The target is Protein C10 from Xenopus tropicalis: MSSLQRSAPASQNVSLPLEQVKEALGEVLNALQSPTGSARLEEARENSGNDLGKVLQLLLPAAVQIQQEVLQNYGFSPDGEGVLRFARLVKSYESQDPEIAAMSSKLKSFFLPPLPLPPHAGLSAPSS

The starting design is an antibody Fv: VH: QITLKESGPTLVKPTQTLTLTCTFSGFSDDDPVKLDSWIRQPPGKALEWLASILHNGMKDYNPSLKSRLTVTKDTSKNQVVLTMTNMDPVDTATYYCARLYFMKLKYWGQGTLVTVSS VL: DIQMTQSPSSLSTSVGDRVTITCRASQDISNKVAWYQQKPGKAPKLLIYDATSLQSGVASRFSGSGSGTDFTFTISSLQPEDVATYFCQQEEPVGPTFGQGTKLEIK

Predicted structure:
Amino acid sequence: MSSLQRSAPASQNVSLPLEQVKEALGEVLNALQSPTGSARLEEARENSGNDLGKVLQLLLPAAVQIQQEVLQNYGFSPDGEGVLRFARLVKSYESQDPEIAAMSSKLKSFFLPPLPLPPHAGLSAPSS
Amino acid sequence: QITLKESGPTLVKPTQTLTLTCTFSGFSDDDPVKLDSWIRQPPGKALEWLASILHNGMKDYNPSLKSRLTVTKDTSKNQVVLTMTNMDPVDTATYYCARLYFMKLKYWGQGTLVTVSS
Amino acid sequence: DIQMTQSPSSLSTSVGDRVTITCRASQDISNKVAWYQQKPGKAPKLLIYDATSLQSGVASRFSGSGSGTDFTFTISSLQPEDVATYFCQQEEPVGPTFGQGTKLEIK
Repeated sequence: MSSLQRSAPASQNVSLPLEQVKEALGEVLNALQSPTGSARLEEARENSGNDLGKVLQLLLPAAVQIQQEVLQNYGFSPDGEGVLRFARLVKSYESQDPEIAAMSSKLKSFFLPPLPLPPHAGLSAPSS
Repeated sequence: QITLKESGPTLVKPTQTLTLTCTFSGFSDDDPVKLDSWIRQPPGKALEWLASILHNGMKDYNPSLKSRLTVTKDTSKNQVVLTMTNMDPVDTATYYCARLYFMKLKYWGQGTLVTVSS
Repeated sequence: DIQMTQSPSSLSTSVGDRVTITCRASQDISNKVAWYQQKPGKAPKLLIYDATSLQSGVASRFSGSGSGTDFTFTISSLQPEDVATYFCQQEEPVGPTFGQGTKLEIK
């Protein structure tokens, strides 16, 4: 019988071997890049523009939700804690596997808008 | 051991500029989104959000105070800095920095009381 | 700007009693409300998020309910250490707004 049929401890310290983490990470990336996933993200990006509040209200939740839908198949809880536990697990394998490191970096790019802001975006003073 | 520590002056005269620094320690790299906020609380009153800055440098400000506020970050020092110009006695408050964890304001500094008086 | 109106402003009750505090949002915020405990001179402590979810390490006597615009925070059996000010927050990550607080005392 497949051990993947909802027997995983969803709210506990999920421990997956490196190869399953790589598989899960690949499936997350595929979902984000799929016709459906990319359409959801593009609409969120368009609606967010360069507004921090909208990025956090629209873009990040859309990216998180797509990721959650995949990770449930790997025993992660269907909430933000599941996504965070997965991120920790990926982090633990990054130094061992350059492909995981590359995939992780690509995943993080889906959580950020394009960066149209100049390098000194934080230097705008109210009086200037 | 996760800590946030506000530092800066505790007494400021009217019209002066306040600069506060928040230093973060003990955080791991497991949260891919680092949003840091400055929030103040006048004595006996509700908390008021001032500014937020995302790890990539995107920022936003309370619209009623935007002309007086600047928030910046120094990733190499794990610091976020708030500057507030033209201080007034009504700005007397405890100033907190906070960081989102799982998209919630879970981590707060202990706060620093800033008194604005002659 | 989403205003959070909290009631009552103060409450005095006995150890073991059930405590109920309400918060109303000026517009529909789904389940996006958090509840905090704040003791004098201390930073706020997160108790409840997403209206009903208990933060890790928080006692089970604390709970929350509601959706839309009306939210309720409950302490099922008041303990002496629960003396504090409690307040709600609409959970916008940028531009959060907060209730005025409810000062809870033991009579």

The site is largely helical. It offers hydrophobic side chains, including L52, L56, L60, L84 and L112, alongside the positively charged R88 and K91. Binder residues always carry the label VH or VL, and unlabelled residues belong to the target. Numbering is sequential along each chain. All structures and outcomes here come from a prediction model, and real binding may differ. Each candidate is made from, and compared with, the best design so far, called the reference.

## Candidate 1: VL E92→R

The predicted effect of VL E92→R, in CDR-L3, is negative. Glutamate forms a hydrogen bond with Q57, whereas arginine only grazes it, and nearby VL V94 loses contact with G53. A long, positive side chain may fit poorly here. The starting design remains the reference.

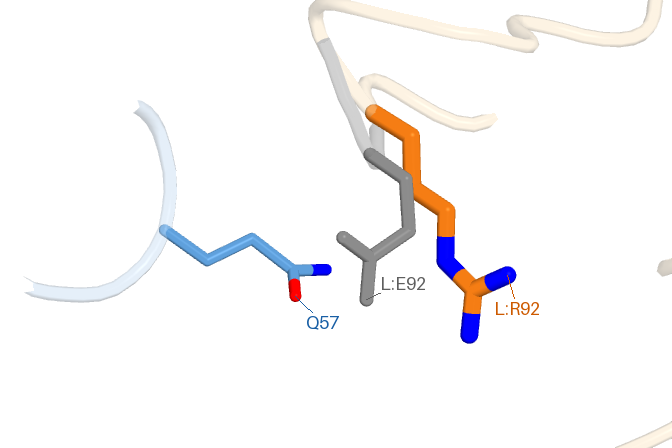
VL E92→R beside Q57, with the old side chain gray, the new one orange and the target blue. The close-ups each come from a single predicted structure, whose polar contacts are dashed; the text counts only contacts that most of the models share.

## Candidate 2: VH H55→E and VH F102→N

Combining VH H55→E in CDR-H2 with VH F102→N in CDR-H3 is computed to be favorable. Asparagine keeps the phenylalanine's contacts with G80 and L84, and its amide adds a hydrogen bond to E81. Glutamate gives up the histidine's contact with L112 and finds no consistent partner. The new hydrogen bond may contribute, but this pair cannot show which mutation matters. Both enter the reference.

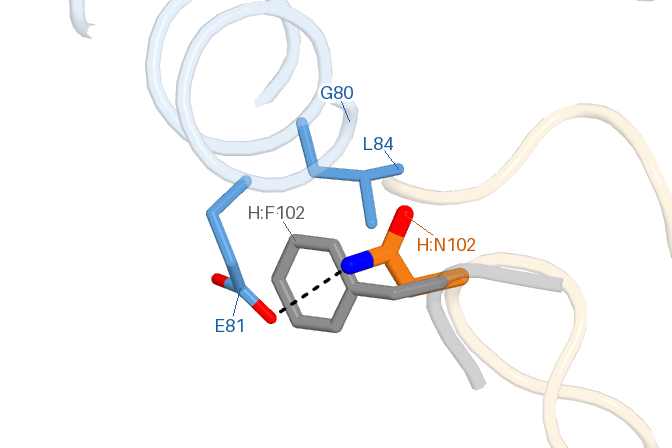
VH F102→N with target residues G80, E81 and L84.

## Candidate 3: VH P32→L

VH P32→L, in CDR-H1, is predicted to be helpful. Proline rests against F111, while leucine reaches L60, V83 and L84, and its neighbor VH V33 gains contact with L112. The longer nonpolar side chain probably suits this hydrophobic surface, and removing proline may also free the backbone. This candidate becomes the reference.

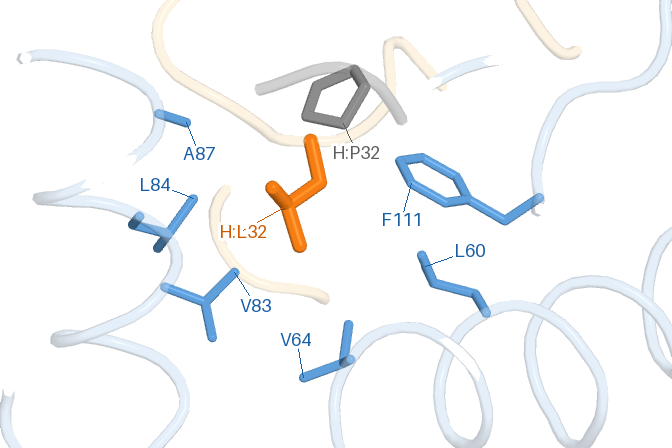
VH P32→L among target residues L60, V83, L84 and F111.

## Candidate 4: VH E55→W and VL V94→T

Together, VH E55→W in CDR-H2 and VL V94→T in CDR-L3 have a strongly negative predicted effect. In the current reference, VH E55 forms a salt bridge with K108 and lies against L112. Tryptophan keeps only the L112 contact. Threonine retains the valine's contact with L52 but not G53. Losing the charge pair is a plausible cause, though either mutation could contribute. Neither is kept.

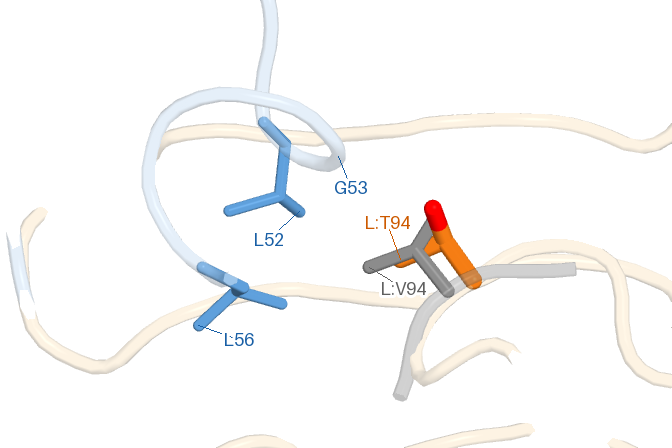
VL V94→T near target residues L52, G53 and L56.

## Candidate 5: VH D31→A and VL E92→Q

VH D31→A in CDR-H1 with VL E92→Q in CDR-L3 is predicted to be harmless, with no clear gain. The small alanine loses most of the aspartate's contact with L84. Glutamine only brushes Q57, as the glutamate now does too. Neither acidic side chain seems essential in this pose, and the reference is unchanged.

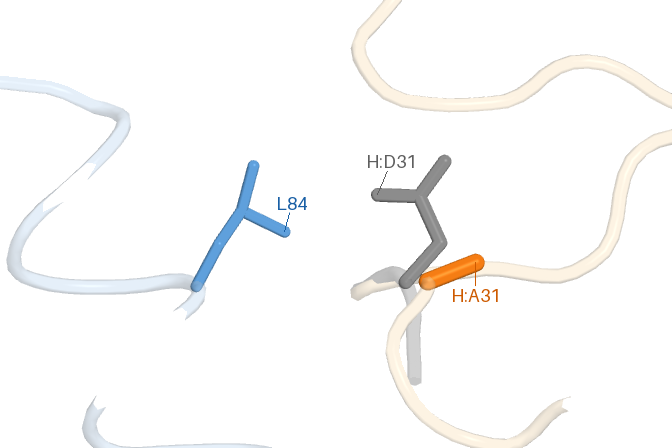
VH D31→A beside target residue L84.

## Candidate 6: VH M58→L and VL V94→T

The predicted effect of VH M58→L in CDR-H2 with VL V94→T in CDR-L3 is positive. Leucine stays against N50 and L52, leaves D51 and V55, and reaches L115. Threonine keeps L52 and trades G53 for L56, so both mutations pick up hydrophobic partners.

The binder also shifts on the target. VH F27 meets L84, while VH D30 takes over the K91 salt bridge from VH D29 and adds a backbone hydrogen bond to K108. The benefit may come partly from this CDR-H1 arrangement. Both mutations are carried forward.

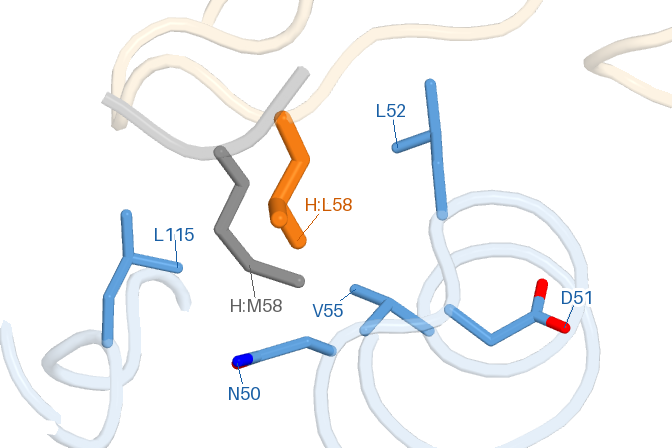
VH M58→L with target residues N50, D51, L52, V55 and L115.

## Candidate 7: VH E55→L and VH L58→M

The CDR-H2 pair VH E55→L and VH L58→M is computed to be highly unfavorable. Leucine cannot form the K108 salt bridge and hardly reaches L112. Methionine regains D51 and V55 but loses L115. The binder moves, and the newly gained VH F27 and VH D30 interactions disappear. The missing charge may be responsible, although the mutations are not separated here. The reference stands.

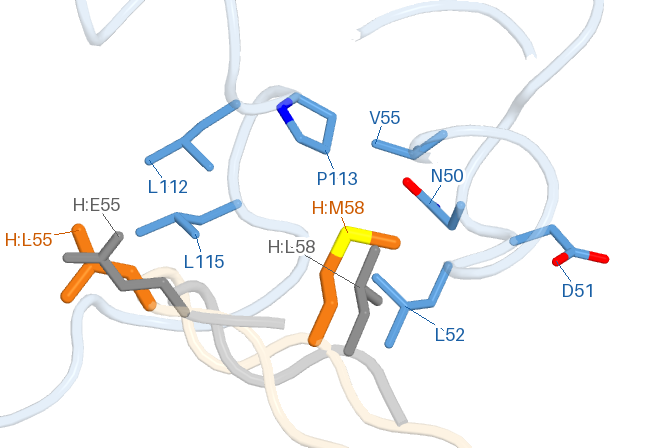
VH L58→M and VH E55→L near target residues including D51, L52, L112 and L115.

## Candidate 8: VH M103→F

In CDR-H3, VH M103→F is predicted to be very harmful. Methionine nestles against L56, L60 and V64, whereas phenylalanine makes no lasting contact and the pose changes. Both are hydrophobic, so shape is the likely issue: a flexible chain may follow a surface that a rigid ring cannot. Methionine stays.

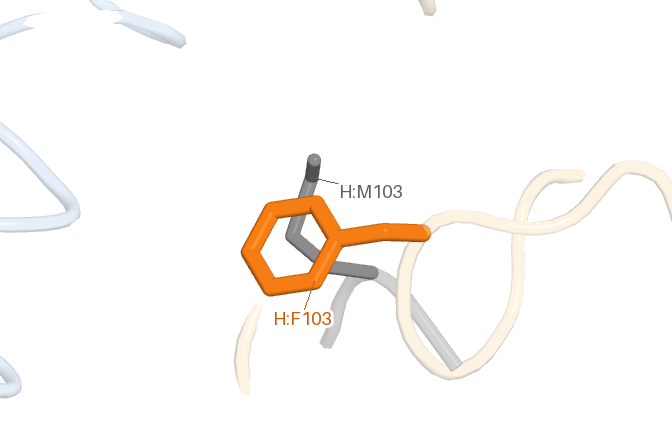
VH M103→F, with the old binder laid onto the new pose and no target residue close enough to draw.

## Candidate 9: VH S52→A and VH M103→F

Pairing VH S52→A in CDR-H2 with VH M103→F gives a strongly negative predicted effect. Serine and alanine both merely skim the target's L52, and phenylalanine again loses the contacts with L56, L60 and V64. Removing the serine hydroxyl does not appear to compensate, and both mutations are dropped.

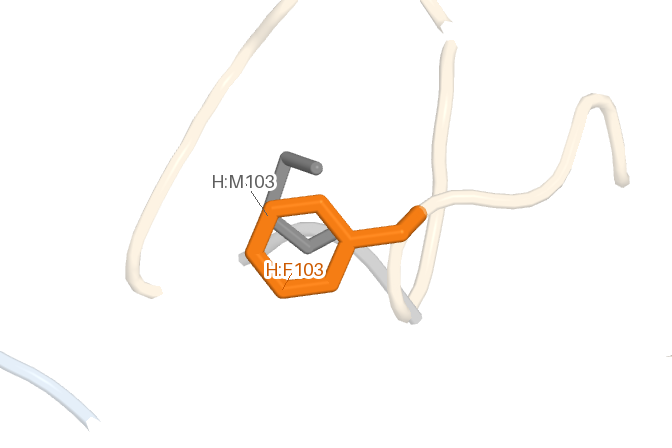
VH M103→F in this candidate, with the old binder overlaid on the new pose and no target residue within drawing range.

## Candidate 10: VH L32→E and VL Q55→M

VH L32→E in CDR-H1 plus VL Q55→M in CDR-L2 is computed to be very unfavorable. In the reference, leucine sits against V83 and A87 and makes a backbone hydrogen bond to K108. In an altered pose, glutamate instead touches L84 and forms a salt bridge with R88. Neither side chain at VL position 55 engages the target, so placing a charge on a hydrophobic patch is the likelier cause. The reference is retained.

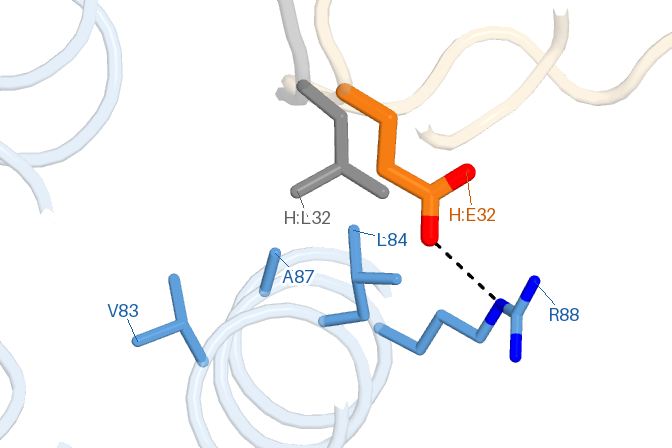
VH L32→E with target residues V83, L84, A87 and R88.

## Candidate 11: VH E55→H

VH E55→H restores the starting CDR-H2 residue and is predicted to be highly harmful. Histidine keeps the L112 contact and forms a hydrogen bond with S127, but the K108 salt bridge is lost and the CDR-H1 contacts rearrange. This single mutation isolates the value of glutamate, whose charge probably helps hold the pose. VH E55 remains.

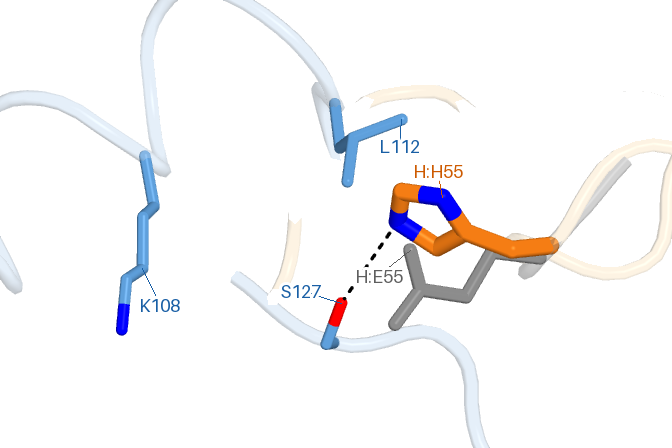
VH E55→H with target residues K108, L112 and S127.

## Candidate 12: VH L35→K

For VH L35→K, in CDR-H1, the predicted effect is strongly negative. Leucine lies against L52 and L56, as it does in the starting design. With lysine, the model cannot place the binder reliably, so there are no new contacts to interpret. Burying a charge against these leucines is presumably costly. The mutation is discarded.

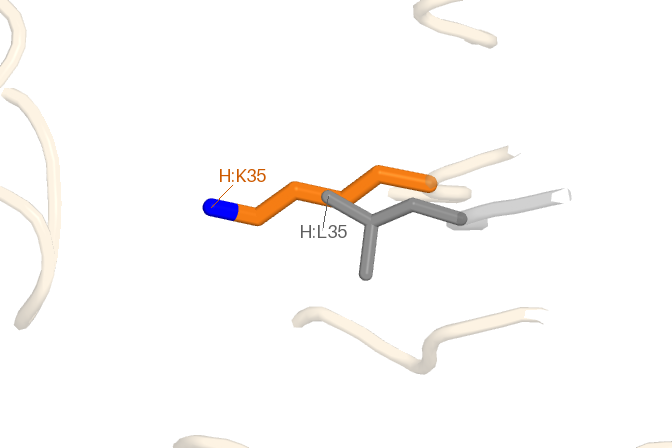
VH L35→K, with the old binder superimposed on the new pose and no target residue near enough to show.

## Candidate 13: VH L58→M and VH N102→F

The reversions VH L58→M in CDR-H2 and VH N102→F in CDR-H3 are together computed to be highly unfavorable. Methionine adds D51 and V55, and phenylalanine settles against V64, V83 and F111, which asparagine only brushes. These local gains do not explain the result. The cost may lie in the accompanying shift, which again breaks the reference's VH F27 and VH D30 interactions. Neither reversion is adopted.

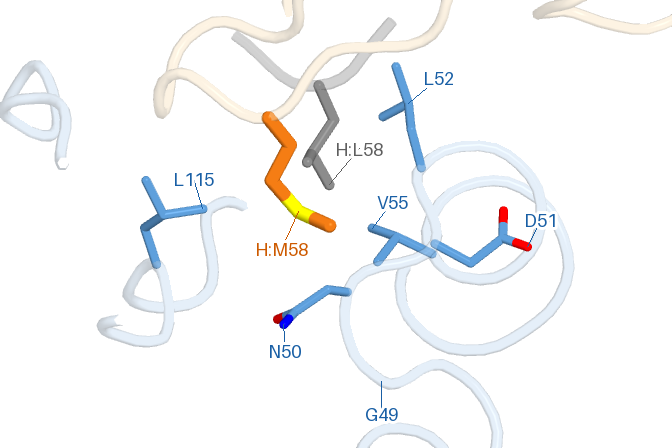
VH L58→M beside target residues N50, D51, L52, V55 and L115.

## Candidate 14: VH E55→V and VH L58→M

VH E55→V with VH L58→M, both in CDR-H2, is predicted to be very harmful. Valine touches L112 but offers K108 no charge, while methionine spreads onto D51, V55 and P113 and leaves L115. The pose shifts again. As with the other replacements for VH E55, contact with L112 seems insufficient without the salt bridge, though methionine may share the blame. The reference holds.

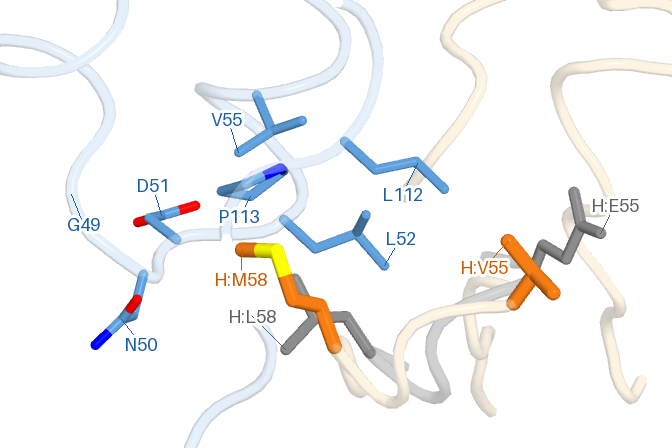
VH L58→M and VH E55→V with target residues including D51, L52, V55, L112 and P113.

## What the predictions favor

The overall best design is candidate 6, computed to be far more favorable than the start. It carries VH P32→L, VH H55→E, VH M58→L, VH F102→N and VL V94→T.

Its sequence is: VH: QITLKESGPTLVKPTQTLTLTCTFSGFSDDDLVKLDSWIRQPPGKALEWLASILENGLKDYNPSLKSRLTVTKDTSKNQVVLTMTNMDPVDTATYYCARLYNMKLKYWGQGTLVTVSS VL: DIQMTQSPSSLSTSVGDRVTITCRASQDISNKVAWYQQKPGKAPKLLIYDATSLQSGVASRFSGSGSGTDFTFTISSLQPEDVATYFCQQEEPTGPTFGQGTKLEIK

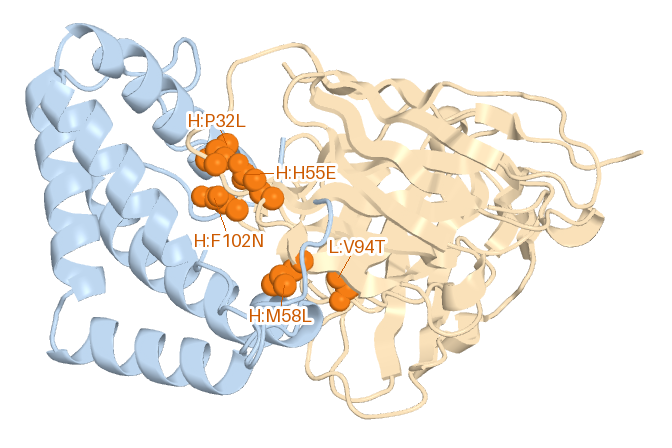
The whole final complex, with the target pale blue, the binder pale orange and the side chains that differ from the start as orange spheres.

The predictions favor aliphatic side chains on the target's hydrophobic helices: VH L32 against V83 and A87, VH L35 against L52 and L56, and flexible VH M103 across L56, L60 and V64. They also favor acidic partners for the target's lysines, most clearly VH E55 for K108. VH D30 pairs with K91, although no mutation tests it directly. VH L58, VH N102 and VL T94 belong to the preferred combination, but their support comes only from paired mutations.

The changes to avoid, by these predictions, are a charge at VH position 35 and probably VH position 32, phenylalanine at VH position 103, arginine at VL position 92, and loss of the acid at VH position 55. New local contacts seem to be worth little when the rest of the interface moves to make them.